# Substitutions in a nanobody designed against a Gcp-like domain

The target is a Gcp-like domain-containing protein from an unclassified member of candidate division Zixibacteria, and the sequence may be one domain of it. The site spans helices, strands and loops, mixing aromatic and aliphatic side chains with several lysines.

Target sequence: MKVLGLDSSSSVLALGIIEDNQVRADVKVKLEGNLSEVLVDVFNQALKDLNLKVVDLQALAYSVGPGSFTGLRVGLSFVKGLSFSTGIPIVAVPTLDALASQVNLANTLVVPIIDAKKKLVYSALYTNQNGSIQKISEYMLLPLNKMVEKIPADALFILLEDENFRLTWNKLTDEKNILAKVIPLSPSGVAVAKLGLEKFRKQQVADLSNLEPLYISPVAFKTKKDA

Starting nanobody (VHH): QVQLQESGGGLVQAGGSLRLSCAASGSLDDFIEVGWYRQAPGKLRELVAAITLDGGTGYADSVKGRFTISRDNAKNTVYLQMNSLKAEDTAVYYCNAIELEDDEFVQYWGQGTQVTVSS

Computed backbone of the complex, before any changes:
Amino acid sequence: MKVLGLDSSSSVLALGIIEDNQVRADVKVKLEGNLSEVLVDVFNQALKDLNLKVVDLQALAYSVGPGSFTGLRVGLSFVKGLSFSTGIPIVAVPTLDALASQVNLANTLVVPIIDAKKKLVYSALYTNQNGSIQKISEYMLLPLNKMVEKIPADALFILLEDENFRLTWNKLTDEKNILAKVIPLSPSGVAVAKLGLEKFRKQQVADLSNLEPLYISPVAFKTKKDA
Amino acid sequence: QVQLQESGGGLVQAGGSLRLSCAASGSLDDFIEVGWYRQAPGKLRELVAAITLDGGTGYADSVKGRFTISRDNAKNTVYLQMNSLKAEDTAVYYCNAIELEDDEFVQYWGQGTQVTVSS
Repeated sequence: MKVLGLDSSSSVLALGIIEDNQVRADVKVKLEGNLSEVLVDVFNQALKDLNLKVVDLQALAYSVGPGSFTGLRVGLSFVKGLSFSTGIPIVAVPTLDALASQVNLANTLVVPIIDAKKKLVYSALYTNQNGSIQKISEYMLLPLNKMVEKIPADALFILLEDENFRLTWNKLTDEKNILAKVIPLSPSGVAVAKLGLEKFRKQQVADLSNLEPLYISPVAFKTKKDA
Repeated sequence: QVQLQESGGGLVQAGGSLRLSCAASGSLDDFIEVGWYRQAPGKLRELVAAITLDGGTGYADSVKGRFTISRDNAKNTVYLQMNSLKAEDTAVYYCNAIELEDDEFVQYWGQGTQVTVSS
């Protein structure tokens, strides 16, 4: 079962192709503000290198955000176009879930962080349960310092790597004298594909007519409806 | 002190359209989120739609596909385009803006504009 994972939520375009549990492609491209020109070339080259056609894929896993809204709209339009023309389903994967899934540490609170500008961040809390990362909070939008102040010192913060956000993080943590365990990670198309495969096997596919980038509000909505 | 001025409310027949405006006294770039809430008689105030600085939007399920929020930064104005209006949309509509000040969320509210949908 072949699944393509795509993340266009940041300054790094990430594309992965998996076949069941095996990684077939893992591509990352630093963007210079020209996602639409680069995306098609990266996609076509990855398929060509594997001697694959689009119709050989069973699912398109897409990282739906939060993140750069312009990048999310461009990437979402691309995968919607592929799905419409081929009938291949799209699987929506929250970007914070994909970040957290790149780390598998027992007994560790994992806290992925995505820059939301204005010293705000998107985040959620994850733990490792039975060998997999499980979300234990809602998706949040809050000030960076409040996020760090409320989390145990032995938690692991994952920064979505971005040059501008790295400077913002360093400035705020220096000003506040914050001591935290931190690793920077890039987006991973493979992580998106792996989570997408899990969702696809559970028949959790997106409705093309309603699929939009994930919205997180500080006060207004939850990003998911209550069950 | 930020001031929000709503306009565009009124009486409209079911199936009709209205466009609400919220003009801010300052730059929209100072807010992390601007949105619309509504309150019908005897009900709690509920969120209708919100838009972020980056243009991300969120909608209540009851208005998805019928209402559209947008912003015009040059005019410091946020709009709510309301189409296919129903009697259930009758309410006072309030503009809301959220600012981050000293690491706290600070909210500002408009005075409200009445929307009445008749059959």

All structures and outcomes are computed, and none is confirmed by experiment. Numbering is sequential along each chain. Each round modifies the parent, the best design so far, which is replaced only when a variant improves on it.

## Round 1

Predicted affinity for E33L is compromised. In the parent, CDR1 Glu33 hydrogen-bonds to target Tyr215 and Ser217. The variant cannot be placed reliably, but a leucine side chain cannot form these bonds, a plausible cause of the decline.

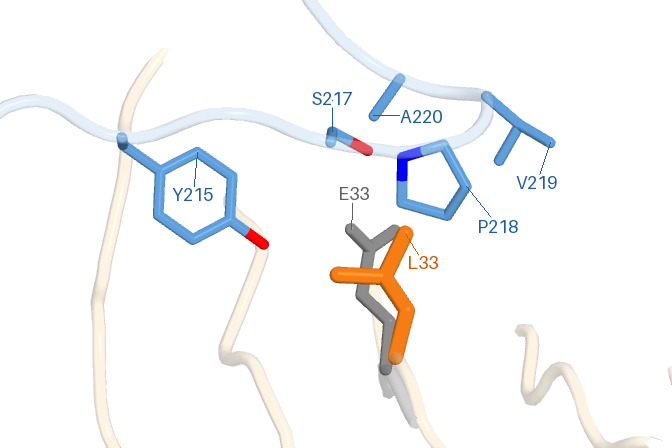
E33L laid onto the parent's pose, with the old side chain gray, the new one orange, and target residues including Tyr215 and Ser217 blue. Here and below, any dashes link polar atoms that lie close in one sampled model; the text goes by what most predictions agree on, which may be fewer bonds.

## Round 2

Two substitutions are made in CDR2, A50M and G58D, and predicted binding declines. Binder Ala50 rests against target Tyr215, while Gly58 grazes that ring and target Phe221. No dependable pose emerges; either larger side chain may crowd the tyrosine.

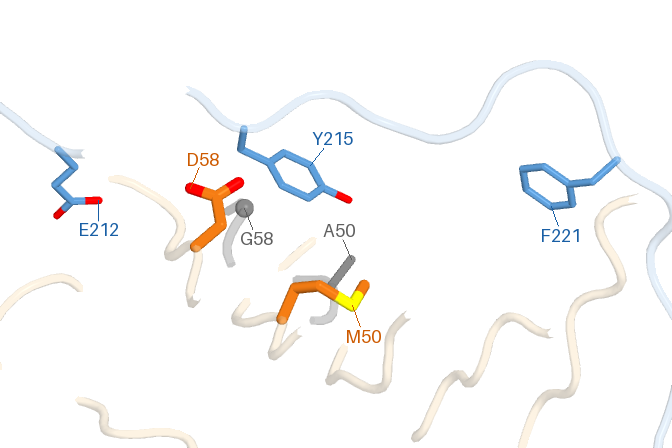
A50M and G58D with target Glu212, Tyr215 and Phe221.

## Round 3

The D29K and L53K pair is predicted to be detrimental. Target Lys118 makes a backbone hydrogen bond with CDR1 Asp29 and packs against CDR2 Leu53. Added positive charge may repel it, although the variant's placement is uncertain.

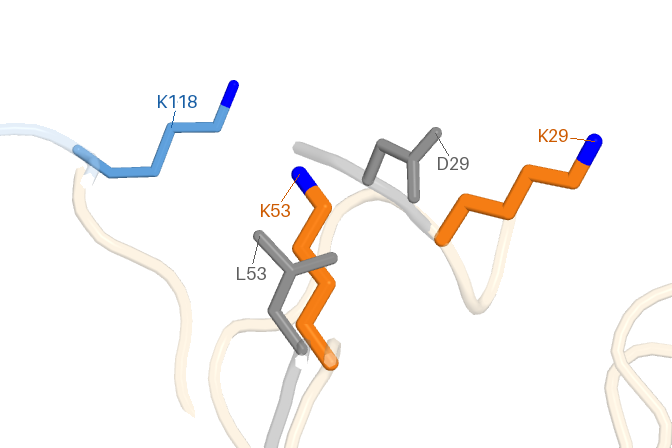
D29K and L53K with target Lys118.

## Round 4

Modelled affinity for D103T is reduced. CDR3 Asp103 hydrogen-bonds to target Asn145 in a helix. The variant has no clear pose, but neutral, branched threonine may be unable to reproduce that bond.

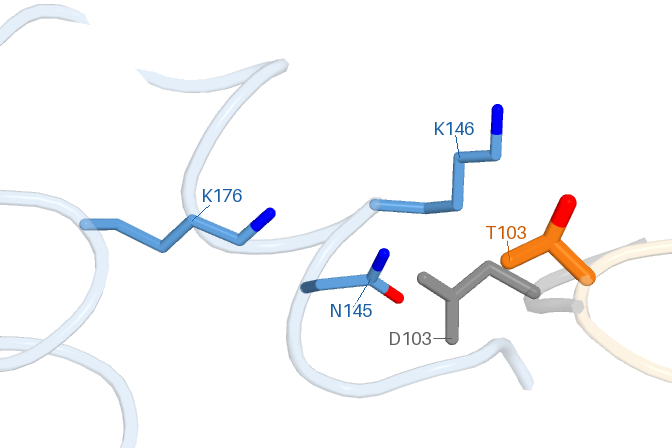
D103T with target Asn145, Lys146 and Lys176.

## Round 5

The binder receives D54R and G56V, and expected binding is essentially unchanged. CDR2 position 54 remains peripheral, with arginine only brushing target Phe69 and Lys117. Binder Val56 packs against target Phe69 and Tyr215, which glycine scarcely reaches, yet the pair brings no net gain.

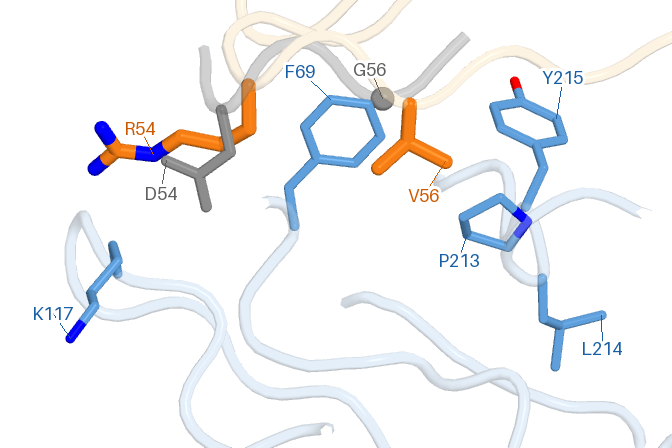
D54R and G56V with target Phe69, Lys117 and Tyr215.

## Round 6

For T57I with F105W, the computed verdict is detrimental. CDR2 Thr57 lies at the interface edge, whereas CDR3 Phe105 sits on target Leu120, Pro143 and Pro218. Tryptophan may be too large for this hydrophobic patch, but the pose is unresolved and either substitution could be responsible.

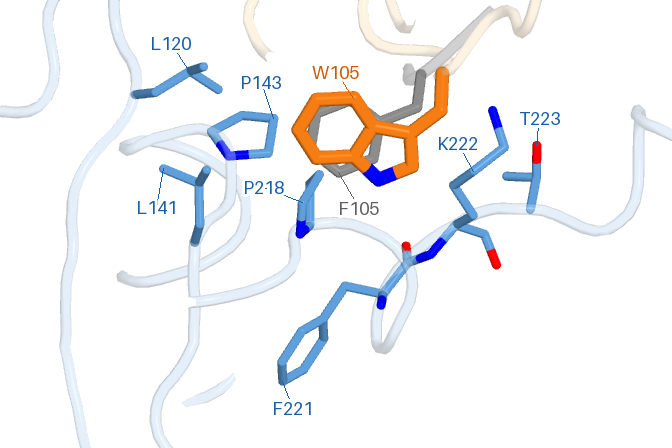
F105W with target Leu120, Pro143 and Pro218.

## Round 7

Predicted affinity for E33T is about the same. Packing against target Tyr215 and Pro218 replaces the glutamate's hydrogen bonds, and the pose shifts. Binder Glu101 gains a salt bridge to target Lys224, and binder Phe105 and Val106 meet target Ala220 and Lys222, respectively, while binder Ile98 leaves target Val219. These exchanges may offset one another, and Glu33 is retained.

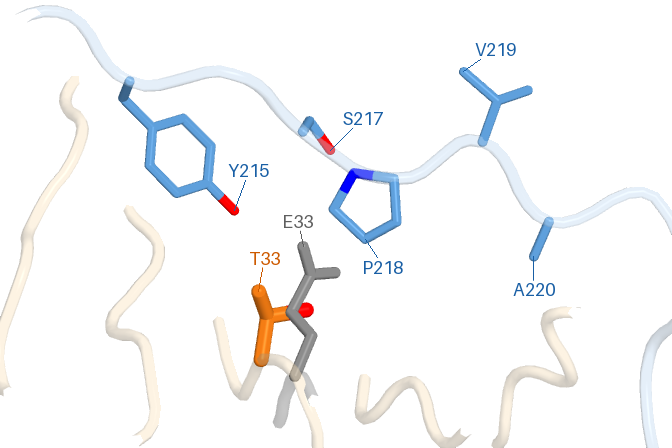
E33T with target Tyr215, Ser217 and Pro218.

## Round 8

E33F and G58M are introduced together, and modelled binding weakens. Phenylalanine cannot supply the hydrogen bonds from binder Glu33 to target Tyr215 and Ser217, and methionine adds bulk near the same tyrosine. Without a reliable pose, both remain possible causes.

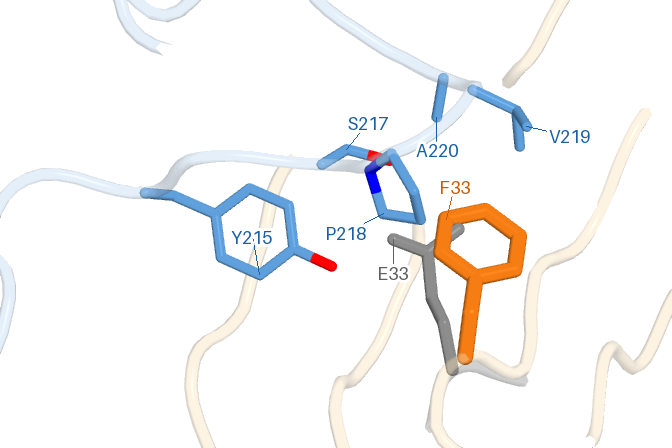
E33F laid onto the parent's pose, with target Tyr215, Ser217 and Pro218.

## Round 9

Combining I98E and L100R is predicted to be harmful. In CDR3, Ile98 contacts target Pro218 and Val219, and Leu100 contacts target Leu120. The new arrangement is uncertain, but burying charges against these nonpolar residues is probably costly.

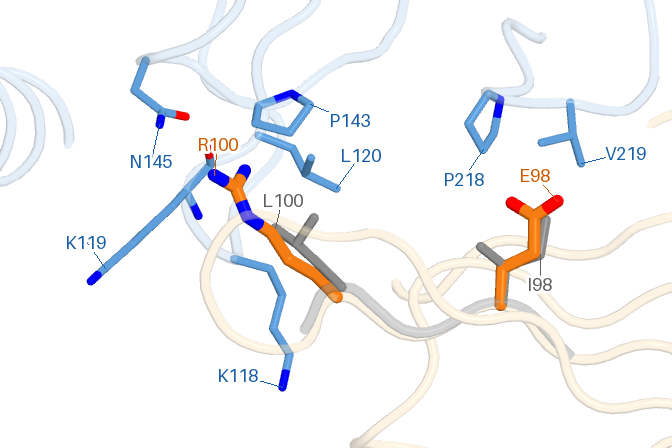
I98E and L100R laid onto the parent's pose, with target Leu120, Pro218 and Val219.

## Round 10

Computed affinity for G55E with Y59F is improved, and both CDR2 substitutions enter the parent. Position 55 trades a glancing contact with target Phe69 for one with target Arg73, while position 59 has no persistent contact before or after. Attraction between glutamate and arginine may help, but these contacts do not establish the cause.

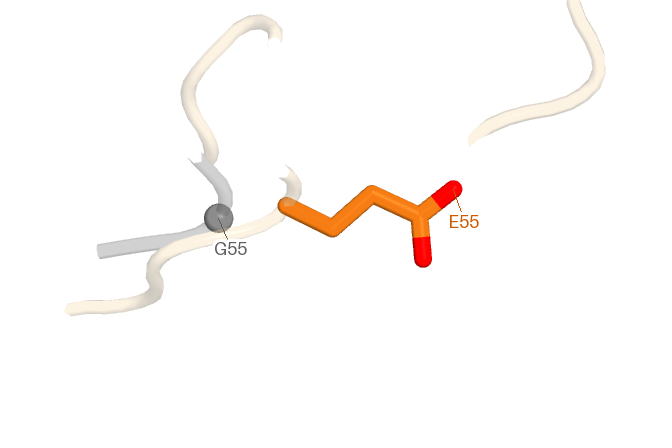
G55E, with no target residue close enough to be drawn.

## Round 11

The new parent receives T52F and T57I, and predicted binding declines. Binder Thr52 packs against target Tyr215, and Thr57 skims that ring and target Phe69. The variant lacks a settled pose. Phenylalanine may overfill the space, although T57I also accompanies the decline in round 6.

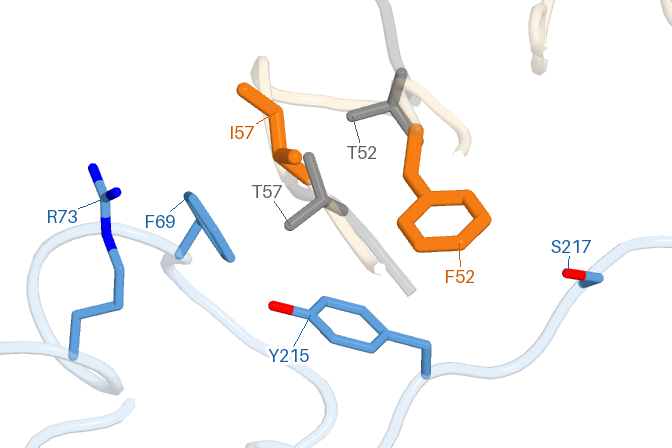
T52F and T57I with target Phe69, Arg73 and Tyr215.

## Round 12

The modelled verdict on Q107I is detrimental. CDR3 Gln107 makes only marginal contact with target Lys225, and the variant cannot be positioned with confidence. The contacts leave this result unexplained.

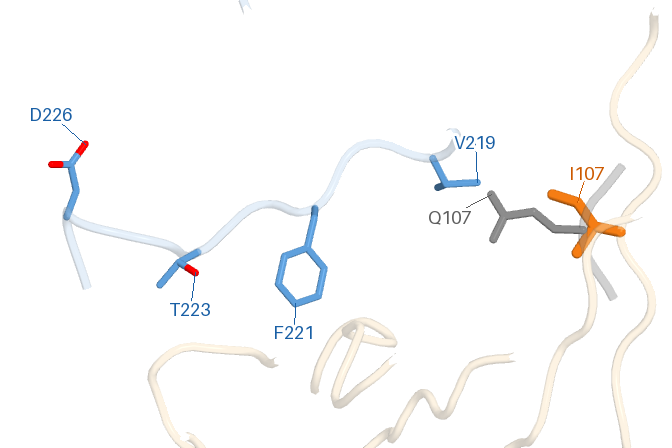
Q107I with target Val219, Phe221, Thr223 and Asp226.

## Round 13

Predicted affinity for D29L with F105L is severely compromised. Binder Asp29 only grazes target Lys118 in this parent, whereas binder Phe105 engages target Leu120, Leu142, Pro143, Pro218 and Phe221. Losing the ring's broad surface could explain the drop, but the pose is uncertain and neither substitution is tested alone.

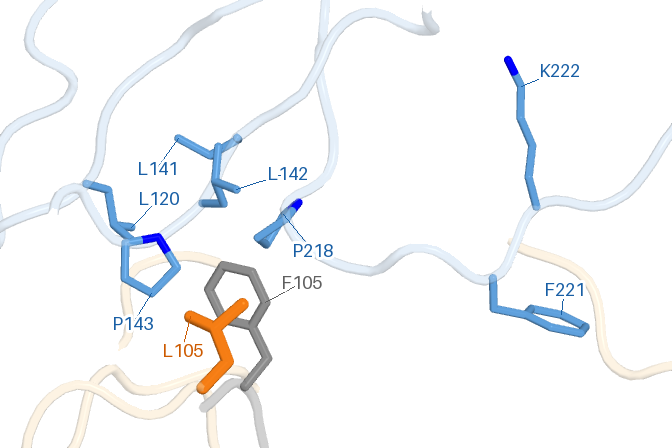
F105L with target Leu120, Leu142, Pro143, Pro218 and Phe221.

## Round 14

A single substitution, G58I, is made, and expected binding improves. Isoleucine packs against target Tyr215, which glycine hardly reaches, and the pose shifts. Binder Ile32 and Leu53 gain contacts with target Lys118 and Leu141, respectively, while binder Ala50 and Ile98 lose theirs with target Tyr215 and Pro218. The new packing appears to outweigh the losses, and this variant becomes the parent.

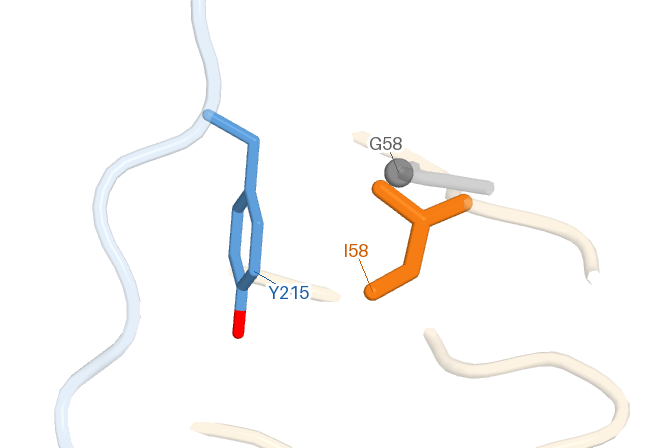
G58I with target Tyr215.

## Round 15

L100F is computed to be strongly detrimental. CDR3 Leu100 lies against target Leu120 on a strand. No trustworthy pose is obtained, but a rigid aromatic ring may fit poorly where leucine does well.

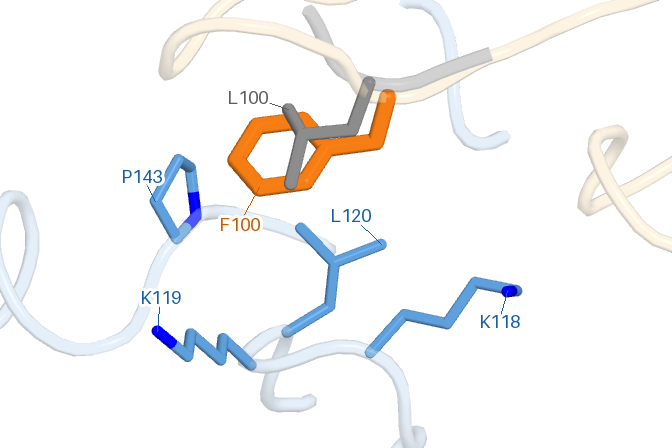
L100F with target Lys118, Lys119, Leu120 and Pro143.

## Round 16

Modelled affinity for D54L with L100W is reduced. Binder position 54 exchanges a hydrogen bond to the backbone of target Phe69 for packing against target Gly67, Ala116 and Lys117. Binder position 100 moves from target Leu120 to Pro143, and binder Asp103 loses its bond to target Asn145. The added nonpolar contacts apparently do not repay these losses.

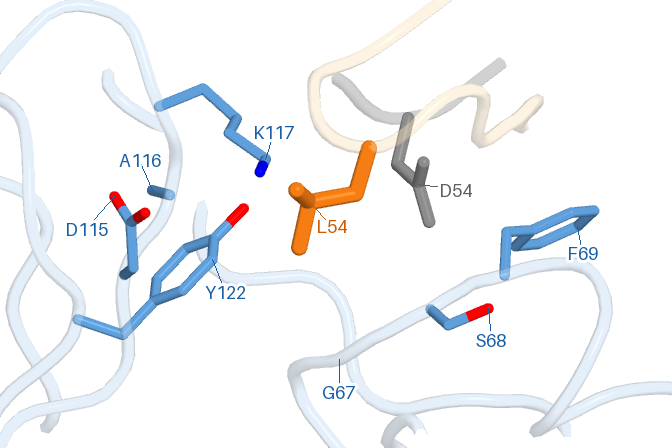
D54L with target Gly67, Phe69, Ala116 and Lys117.

## Round 17

T52V and I58G are made together, and predicted binding improves greatly, so both are kept. Valine preserves threonine's packing against target Tyr215, while the restored glycine largely withdraws from it. As the pose shifts, binder Leu47 and Ala50 settle against that ring, binder Phe31 gains a backbone hydrogen bond to target Lys118, and binder Asp103 loses one to target Lys146.

Only T52V separates this variant from the round 10 design, which points to valine as the source of the gain. Replacing a hydroxyl with a methyl probably suits the aromatic neighbour while adding little bulk.

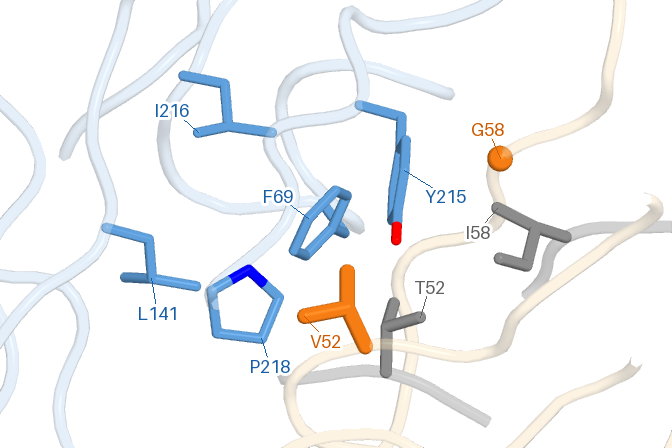
T52V and I58G with target Phe69, Tyr215 and Pro218.

## Final design and target preferences

The best design comes from round 17 and carries T52V, G55E and Y59F. It is predicted to bind far better than the starting nanobody, with moderate confidence in the modelled interface.

Final sequence: QVQLQESGGGLVQAGGSLRLSCAASGSLDDFIEVGWYRQAPGKLRELVAAIVLDEGTGFADSVKGRFTISRDNAKNTVYLQMNSLKAEDTAVYYCNAIELEDDEFVQYWGQGTQVTVSS

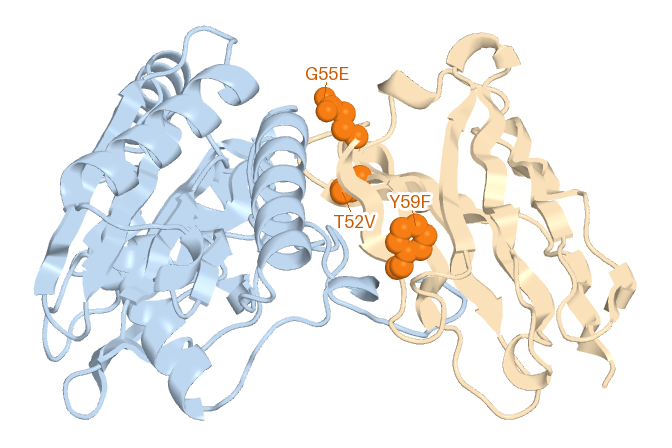
The final complex, with the target pale blue, the binder pale orange and side chains that differ from the start as orange spheres.

The predictions favor compact nonpolar packing around target Tyr215, supplied by binder Leu47, Ala50 and Val52. Binder Glu33 adds a hydrogen bond, and threonine is tolerated in its place. Isoleucine at binder position 58 helps alongside Thr52 but is untested with Val52.

In CDR3, they favor phenylalanine at 105 against target Leu120, Leu142, Pro143 and Pro218, with aliphatic residues at 98 and 100. Acidic side chains suit the polar, lysine-rich surroundings: binder Asp54 and Glu104 form salt bridges with target Lys118 and Lys146, and binder Glu55 and Asp103 hydrogen-bond to target Thr70 and Asn145. Target Lys118 is also held by backbone hydrogen bonds with CDR1 and by packing from binder Ile32 and Leu53.

The clearest substitutions to avoid are E33L, D103T, Q107I and especially L100F. Paired substitutions argue more tentatively against lysines at binder positions 29 and 53, charges at 98 and 100, bulky residues at 50 and 52, and resizing Phe105.